Student: The site on this target poses a mixed problem: a greasy patch of phenylalanine, leucine, valine, alanine and proline, ringed by arginines and a lysine. A binder must cover the grease without mismatching the charge. The target is a Gelsolin-like domain-containing protein from a Thorarchaeota archaeon, and the binder is a 76-residue minibinder.

Target sequence: MGGEYYTDNITIHRRAITFKGRMTMVHGYEMLDDGSSREVNIGPEALESDKVYCVIDKDGKNVFLWHGKEAGVRRKFVGARNAASIRAEQGMDFRVRPVDQGHEPQSFLKAIAADTT
Starting binder: DENDEYDYELVRFMKKLLKELLEELKKNGMDEVLKEFKKEKNRRKKELAKMSKFQMLWELYQILMKKIDEYKKKKQ

Predicted complex (target, then binder):
């Protein structure tokens, strides 16, 4: 169950899809120790303390790099590199914003709330 | 605009992570790793200076992790 495409959820996903060709604002990526990433459905309930995620916020022009307080340094560095790559794919007007677990800005909370049912 | 300067927040975060790693190695008495890291950093000084701050920090991290892995293999 990777995201809104699998669930075709009528509540939140409908609004994201109506953005016309924009990738959904709620697409996220879990950063893995081996340097790879996998696409995941990101929401407040899905953020695990030992993990690192990237969340693309097209409206705010952000690539959020959320890191759990139990995440290891390797995972955080891999996350930083992958976030930079994601930003490069989105455009020069995007910014990478590291986010500490427990200190999430409202813009981050808004970005992940659109992916919940 | 310089496309190599992505975001000061990201660079700042990576600098903090690297500092934490270096401090931990110092506390754990892994001076050999610190010495080899500094030697390699100096050897590649001109190459690193040409990189963006992001790429330089990523490269320094990779050098450091390689030296840590080599040290752990010797110790075990």
């Amino acid at each position: 169950m990777g995201g809104e495409y699998y669930t075709d959820n009528i509540t939140i996903h409908r609004r994201a899809i109506t953005f016309k060709g924009r990738m959904t604002m709620v697409h996220g990526y879990e950063m893995l120790d081996d340097g790879s990433s996998r696409e995941v459905n990101i929401g407040p309930e899905a953020l695990e303390s030992d993990k690192v995620y990237c969340v693309i916020d097209k409206d705010g022009k952000n690539v959020f790099l959320w890191h759990g307080k139990e995440a290891g340094v390797r995972r955080k560095f891999v996350g930083a590199r992958n976030a930079a790559s994601i930003r490069a794919e989105q455009g020069m007007d995007f910014r990478v914003r590291p986010v500490d677990q427990g200190h999430e800005p409202q813009s981050f909370l808004k970005a992940i709330a659109a992916d919940t049912t | 605009d310089e496309n190599d300067e992505y975001d000061y927040e990201l660079v700042r975060f990576m600098k903090k992570l690297l500092k934490e790693l270096l401090e931990e190695l110092k506390k754990n008495g892994m001076d050999e790793v610190l010495k080899e890291f500094k030697k390699e950093k100096n050897r590649r000084k001109k190459e690193l200076a040409k990189m963006s701050k992001f790429q330089m920090l990523w490269e320094l991290y990779q050098i450091l992790m390689k030296k840590i892995d080599e040290y752990k293999k010797k110790k075990q």

Tutor: Nobody has made or tested any of these binders; the structures and the binding effects alike are computer predictions. In the starting pose, the binder's helix 1 lays L10, F13, M14 and L17 across the patch, and its helix 3 adds F54, W58 and Y61. Each round changes the best design so far, and its substitutions are kept only if the result is predicted to be better.

Student: Round one pairs D to F at position 1 with L to M at position 18. D1 sits in the loop before helix 1 and just grazes the target's M92; L18, in helix 1, grazes the target's F77. What happens?

Tutor: The pair is predicted to leave the complex's stability about unchanged, so neither is kept. M18 now rests properly on F77, but F1 finds no lasting contact. Both positions probably lie too near the edge to matter much.

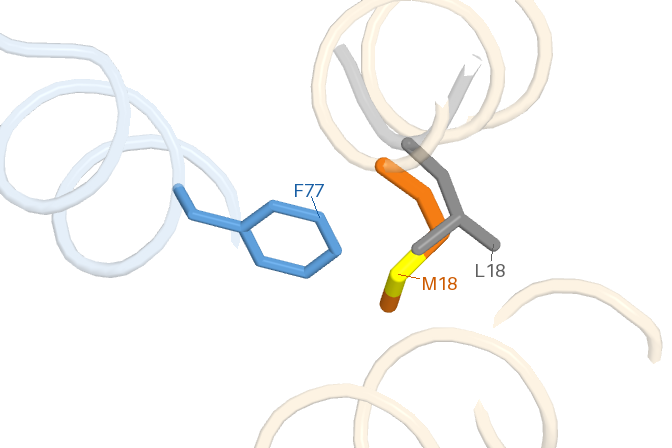
L to M at position 18, with the old side chain gray, the new one orange and the target's F77 blue. Here and below, any dashes link polar atoms that lie close in one sampled model; the text goes by what most predictions agree on, which may be fewer bonds.

Student: Next, E to Y at position 9 and W to V at position 58. E9, in helix 1, skims the target's V96, R97 and P98, while W58, in helix 3, lies against its F77, V78 and R81.

Tutor: Together they are predicted to destabilize the complex strongly, and the starting design stands. Y9 only brushes P98, V58 only brushes F77, and the binder's F13 loses the target's L65. A small valine probably can't cover the surface a broad tryptophan did, though this round can't separate the two substitutions.

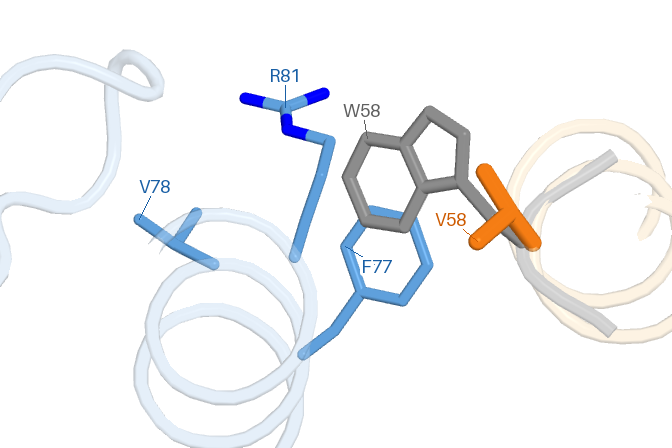
W to V at position 58, near the target's F77, V78 and R81.

Student: Round three has F to Q at position 13 and D to T at position 69. F13, in helix 1, is wedged among the target's L65, H67, K76 and P98. D69, in helix 3, has no steady contact.

Tutor: A large loss: the pair is predicted to destabilize the complex strongly, and it is dropped. Q13 keeps only P98, and T69 touches nothing. The likely reason is that a polar amide replaces an aromatic ring in a greasy pocket.

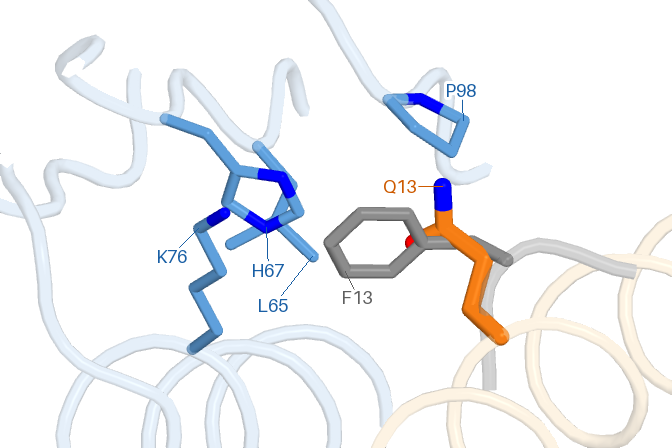
F to Q at position 13, near the target's L65, H67, K76 and P98.

Student: Now L to I at position 10 and Y to I at position 61. L10, in helix 1, covers the target's A80, A84 and V96; Y61, in helix 3, covers its F77.

Tutor: Again the complex is predicted to be strongly destabilized, so both are discarded. I10 holds only V96, although I61 stays on F77. Nearby, the binder's M14 lets go of F77 and A80, and its F54 of R81. Isoleucine is as greasy as leucine, so side-chain shape may be the trouble at position 10, but the pair can't be split.

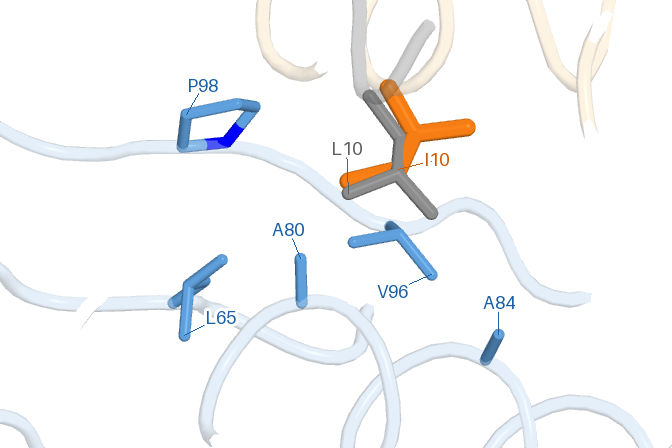
L to I at position 10, near the target's A80, A84 and V96.

Student: Round five turns to the start of helix 1: Y to E at position 6 and D to M at position 7. Y6 rests on the target's R87, and D7 touches nothing steadily.

Tutor: This pair is predicted to stabilize the complex, and both substitutions carry forward. E6 now lies against the target's D93, F94 and R95, with a backbone-to-backbone hydrogen bond to V96. M7 takes over R87, which also gains a salt bridge from the binder's D4. A negative E6 beside R95 is a plausible part of the gain, but the two substitutions' shares are unknown.

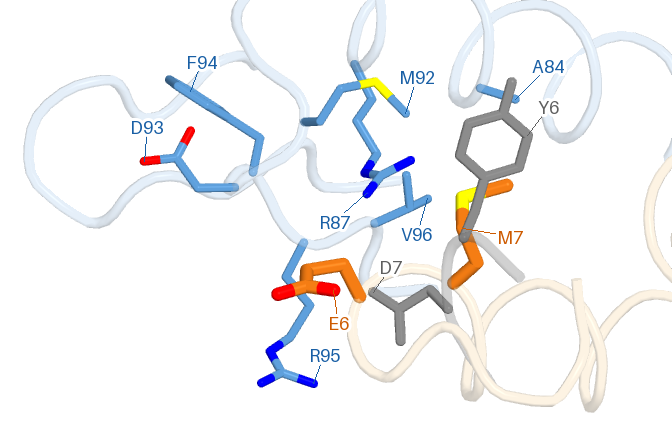
Y to E at position 6 and D to M at position 7, near the target's R87, F94, R95 and V96, with the old binder laid onto the new pose.

Student: With E6 and M7 in place, the next round tries L to F at position 21 and D to H at position 69. L21, toward the end of helix 1, sits on the target's V73; D69 still has no steady contact.

Tutor: No clear change in stability is predicted, and the best design so far stays as it was. F21 remains on V73, where the binder's L17 joins it, and H69 touches nothing. Either greasy side chain probably serves at position 21.

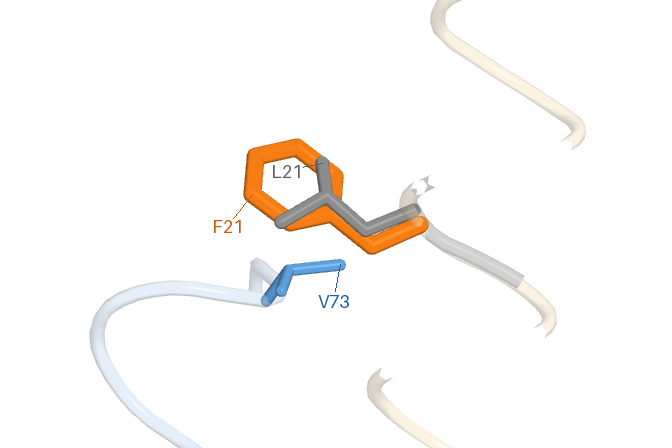
L to F at position 21, near the target's V73.

Student: Then M to Q at position 14 and L to V at position 57. M14 covers the target's F77 and A80 from helix 1; L57, in helix 3, only grazes F77.

Tutor: The pair is predicted to destabilize the complex plainly, and it isn't kept. Q14 still reaches F77 and A80, and V57 still grazes F77. M7 and F54 even pick up contacts, but F13 loses the target's L65 and K76. A polar amide is probably a poor match for such greasy neighbors.

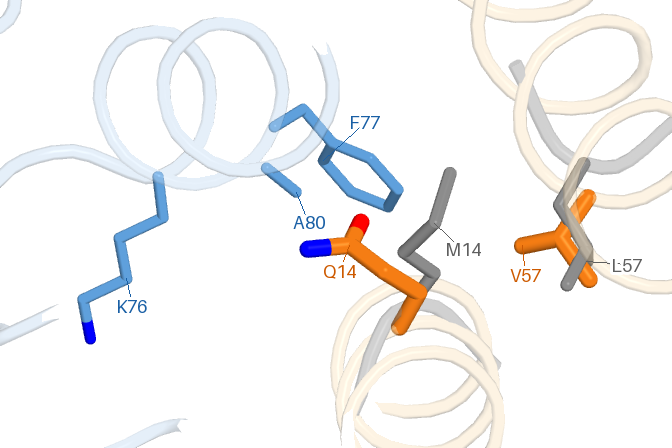
M to Q at position 14 and L to V at position 57, near the target's K76, F77 and A80.

Student: What about a greasy replacement there: M to L at position 14, together with E to F at position 9? E9 now rests on the target's P98.

Tutor: Stability is predicted to fall sharply, so both are dropped. F9 still meets P98, and L14 still meets F77 and A80. The damage shows elsewhere: E6 loses F94 and its hydrogen bond to V96, M7 leaves R87, and the binder's K72 drifts toward the target's R74, a like charge. Losing E9's negative charge near the target's arginines may contribute.

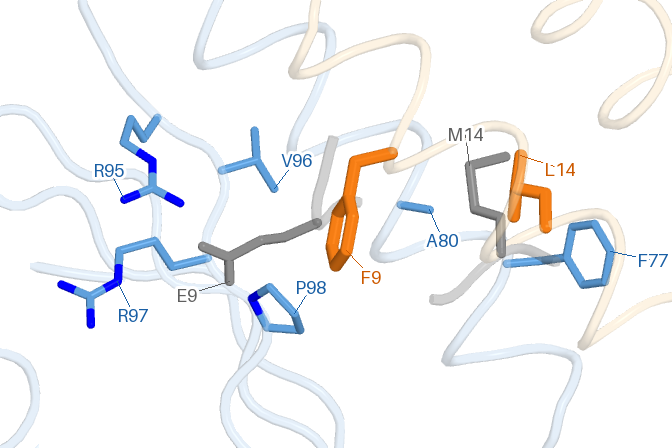
M to L at position 14 and E to F at position 9, near the target's F77, A80, R97 and P98.

Student: Round nine keeps M14 and tries E to I at position 9 with Q to F at position 55. Q55, in helix 3, has no steady contact.

Tutor: This, too, is predicted to destabilize the complex strongly, and nothing is kept. I9 stays on P98, and F55 merely skims R81. E6 swaps its old contacts for R87, a salt bridge with R95 and a side-chain hydrogen bond to V96's backbone, while M7 again leaves R87. The lost charge at position 9 remains a fair suspect.

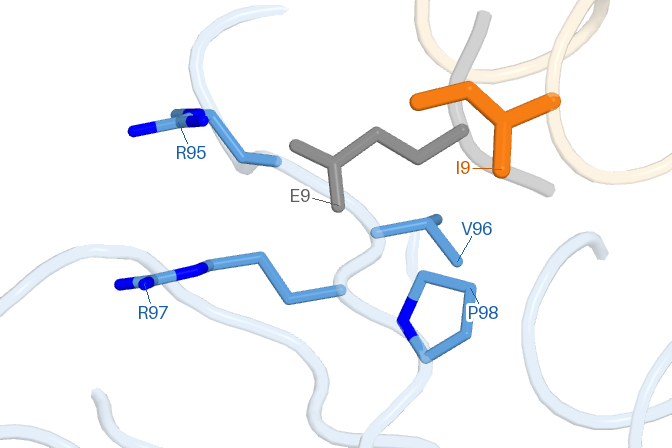
E to I at position 9, near the target's R95, V96, R97 and P98.

Student: Next come W to K at position 58 and Q to K at position 62, both in helix 3. W58 now covers the target's F77 and R81; Q62 touches nothing steadily.

Tutor: The double lysine is predicted to destabilize the complex, though not drastically, and it is set aside. K58 keeps R81 but loses F77, K62 finds no partner, and F54 lets go of R81. Two added positive charges probably suit an arginine-rich rim badly.

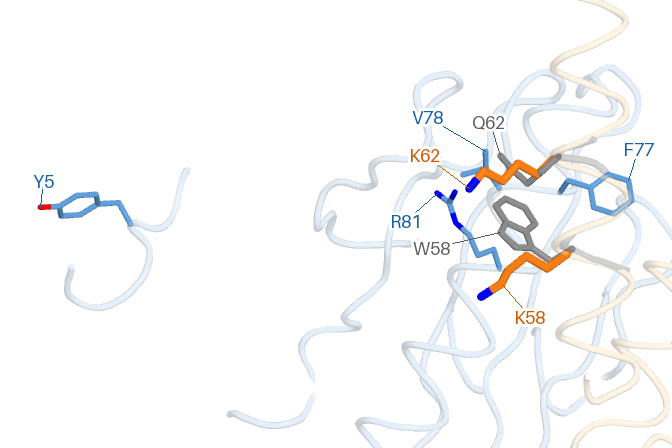
W to K at position 58 and Q to K at position 62, near the target's F77, V78 and R81.

Student: Round eleven enlarges one contact: L to F at position 10, with M to L at position 65. L10 covers the target's A80 and V96; M65, in helix 3, skims its R74.

Tutor: A strong destabilization is predicted, and the best design so far is unchanged. The predicted pose is too uncertain to read contacts from. A ring at position 10 may simply be too bulky beside A80, but that is a guess.

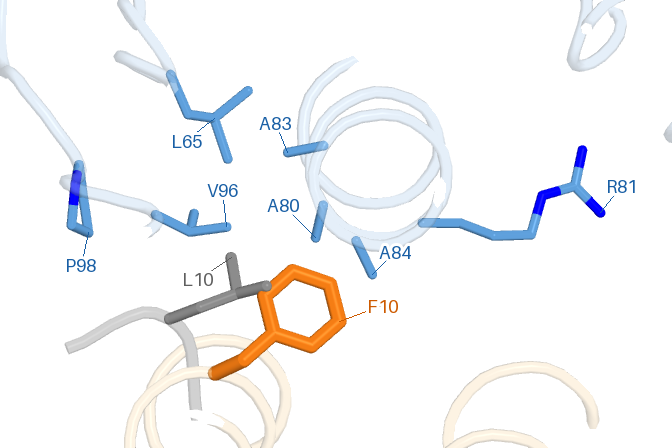
L to F at position 10, near the target's A80, A84 and V96.

Student: Then F to Q at position 13 returns, now with W to V at position 58. F13 still covers the target's L65, H67, K76 and P98, and W58 its F77 and R81.

Tutor: The complex is predicted to be strongly destabilized, and both substitutions are rejected. Once more the modelled pose can't be trusted in detail. Removing two large aromatic side chains probably strips away too much greasy cover.

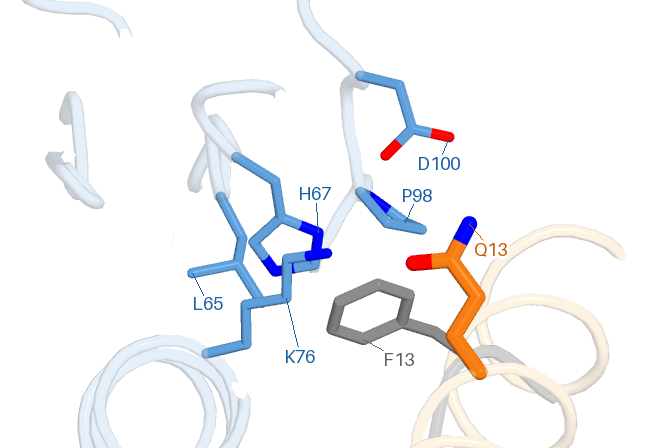
F to Q at position 13, near the target's L65, H67, K76 and P98.

Student: W to K at position 58 also comes back, this time with Y to M at position 61. W58 and Y61 both cover the target's F77, and W58 also meets R81.

Tutor: Here the pair is predicted to stabilize the complex, so K58 and M61 join E6 and M7. K58 keeps both F77 and R81, and M61 keeps F77. L10 gains A84, F13 gains A80 and L17 gains V73, while F54 loses R81. Methionine's flexible, greasy chain may suit F77 well. Why lysine is tolerated beside R81 isn't clear from the contacts.

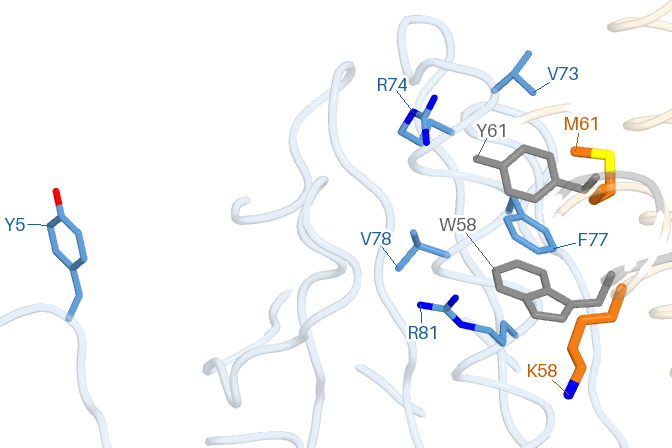
W to K at position 58 and Y to M at position 61, near the target's V73, F77 and R81.

Student: On that new best design, the next round makes E to Y at position 9 and M to L at position 14. E9 rests on the target's P98, M14 on its F77 and A80.

Tutor: They are predicted to destabilize the complex strongly, and neither is adopted. Y9 actually gains V96 beside P98, but L14 loses A80. E6 gives up F94 and its hydrogen bond to V96 for R87, and M7 leaves R87. Extra contact at position 9 evidently doesn't compensate in the prediction; the missing negative charge may be one reason.

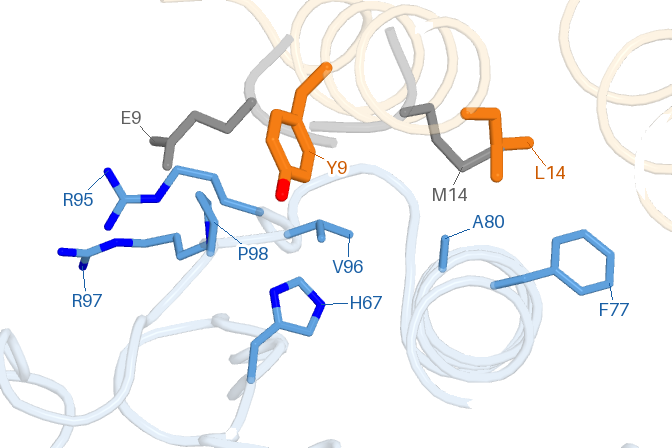
E to Y at position 9 and M to L at position 14, near the target's F77, A80, V96 and P98.

Student: Now E to W at position 5 and L to Y at position 10. E5, in helix 1, makes a backbone hydrogen bond to the target's R95; L10 covers A80, A84 and V96.

Tutor: The prediction is a strong destabilization, and the best design so far holds. No reliable pose emerges, so the contacts can't explain it. Tyrosine's bulk and polarity probably fit badly where leucine sat.

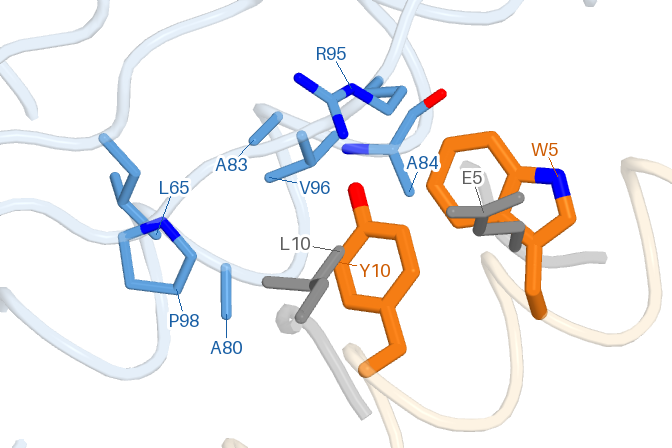
L to Y at position 10 and E to W at position 5, near the target's A80, A84, R95 and V96.

Student: And E to P at position 5 with M to I at position 65? E5 has that backbone hydrogen bond to R95, and M65 now covers the target's V73 and R74.

Tutor: Stability is predicted to stay about level, so E5 and M65 remain. P5 has no steady contact, and I65 moves to F77. The hydrogen bond at position 5 may be worth little, unless I65 offsets its loss.

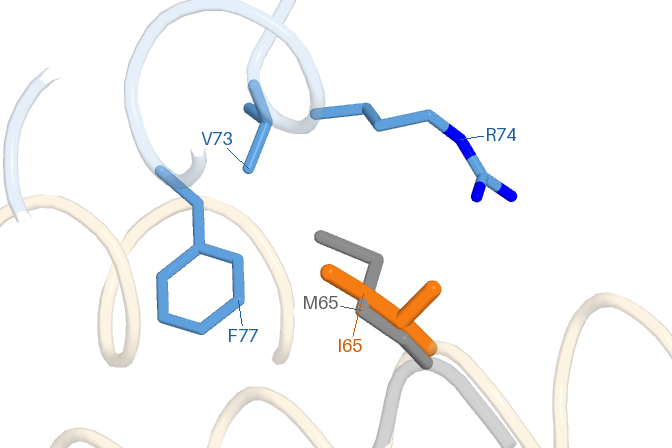
M to I at position 65, near the target's V73, R74 and F77.

Student: Which design stands at the end, and what does it carry?

Tutor: The one from round thirteen, with E6, M7, K58 and M61. It is predicted to be far more stable in complex than the starting design, with a confident modelled pose.

Final binder: DENDEEMYELVRFMKKLLKELLEELKKNGMDEVLKEFKKEKNRRKKELAKMSKFQMLKELMQILMKKIDEYKKKKQ

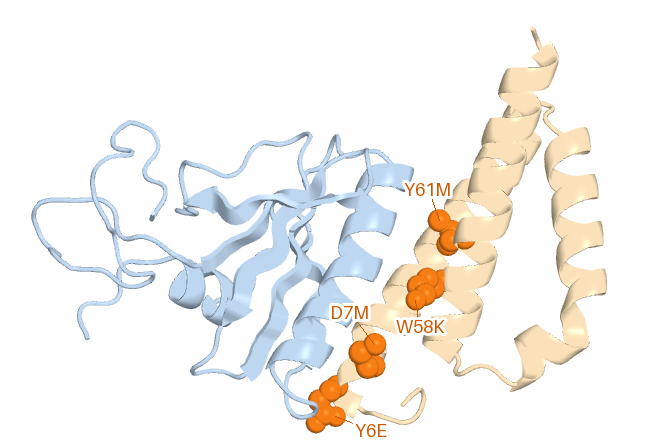
The whole final complex, target pale blue and binder pale orange, with side chains that differ from the start as orange spheres.

Student: So what does this target want from a binder?

Tutor: The predictions favor a greasy ridge along helix 1. Position 10 wants leucine: isoleucine, phenylalanine and tyrosine all come out far worse, though always with a partner change. Position 13 wants phenylalanine over the target's L65, H67, K76 and P98; glutamine fails twice. Position 14 favors methionine over F77 and A80, with less certainty, since glutamine and leucine were never tried alone. L17 extends the cover to V73 and K76, and position 21 accepts leucine or phenylalanine.

Near the target's arginines, keep glutamate at position 9; every aromatic or greasy replacement there is predicted to do badly, again in pairs. E6 and M7 are favored together beside R95 and R87.

On helix 3, cover F77 with a long, flexible side chain: M61 works alongside K58, whereas K58 with K62 does not. Avoid valine at position 58, polar groups in the greasy center and extra positive charge along the rim. Positions 1, 5 and 18 look more forgiving.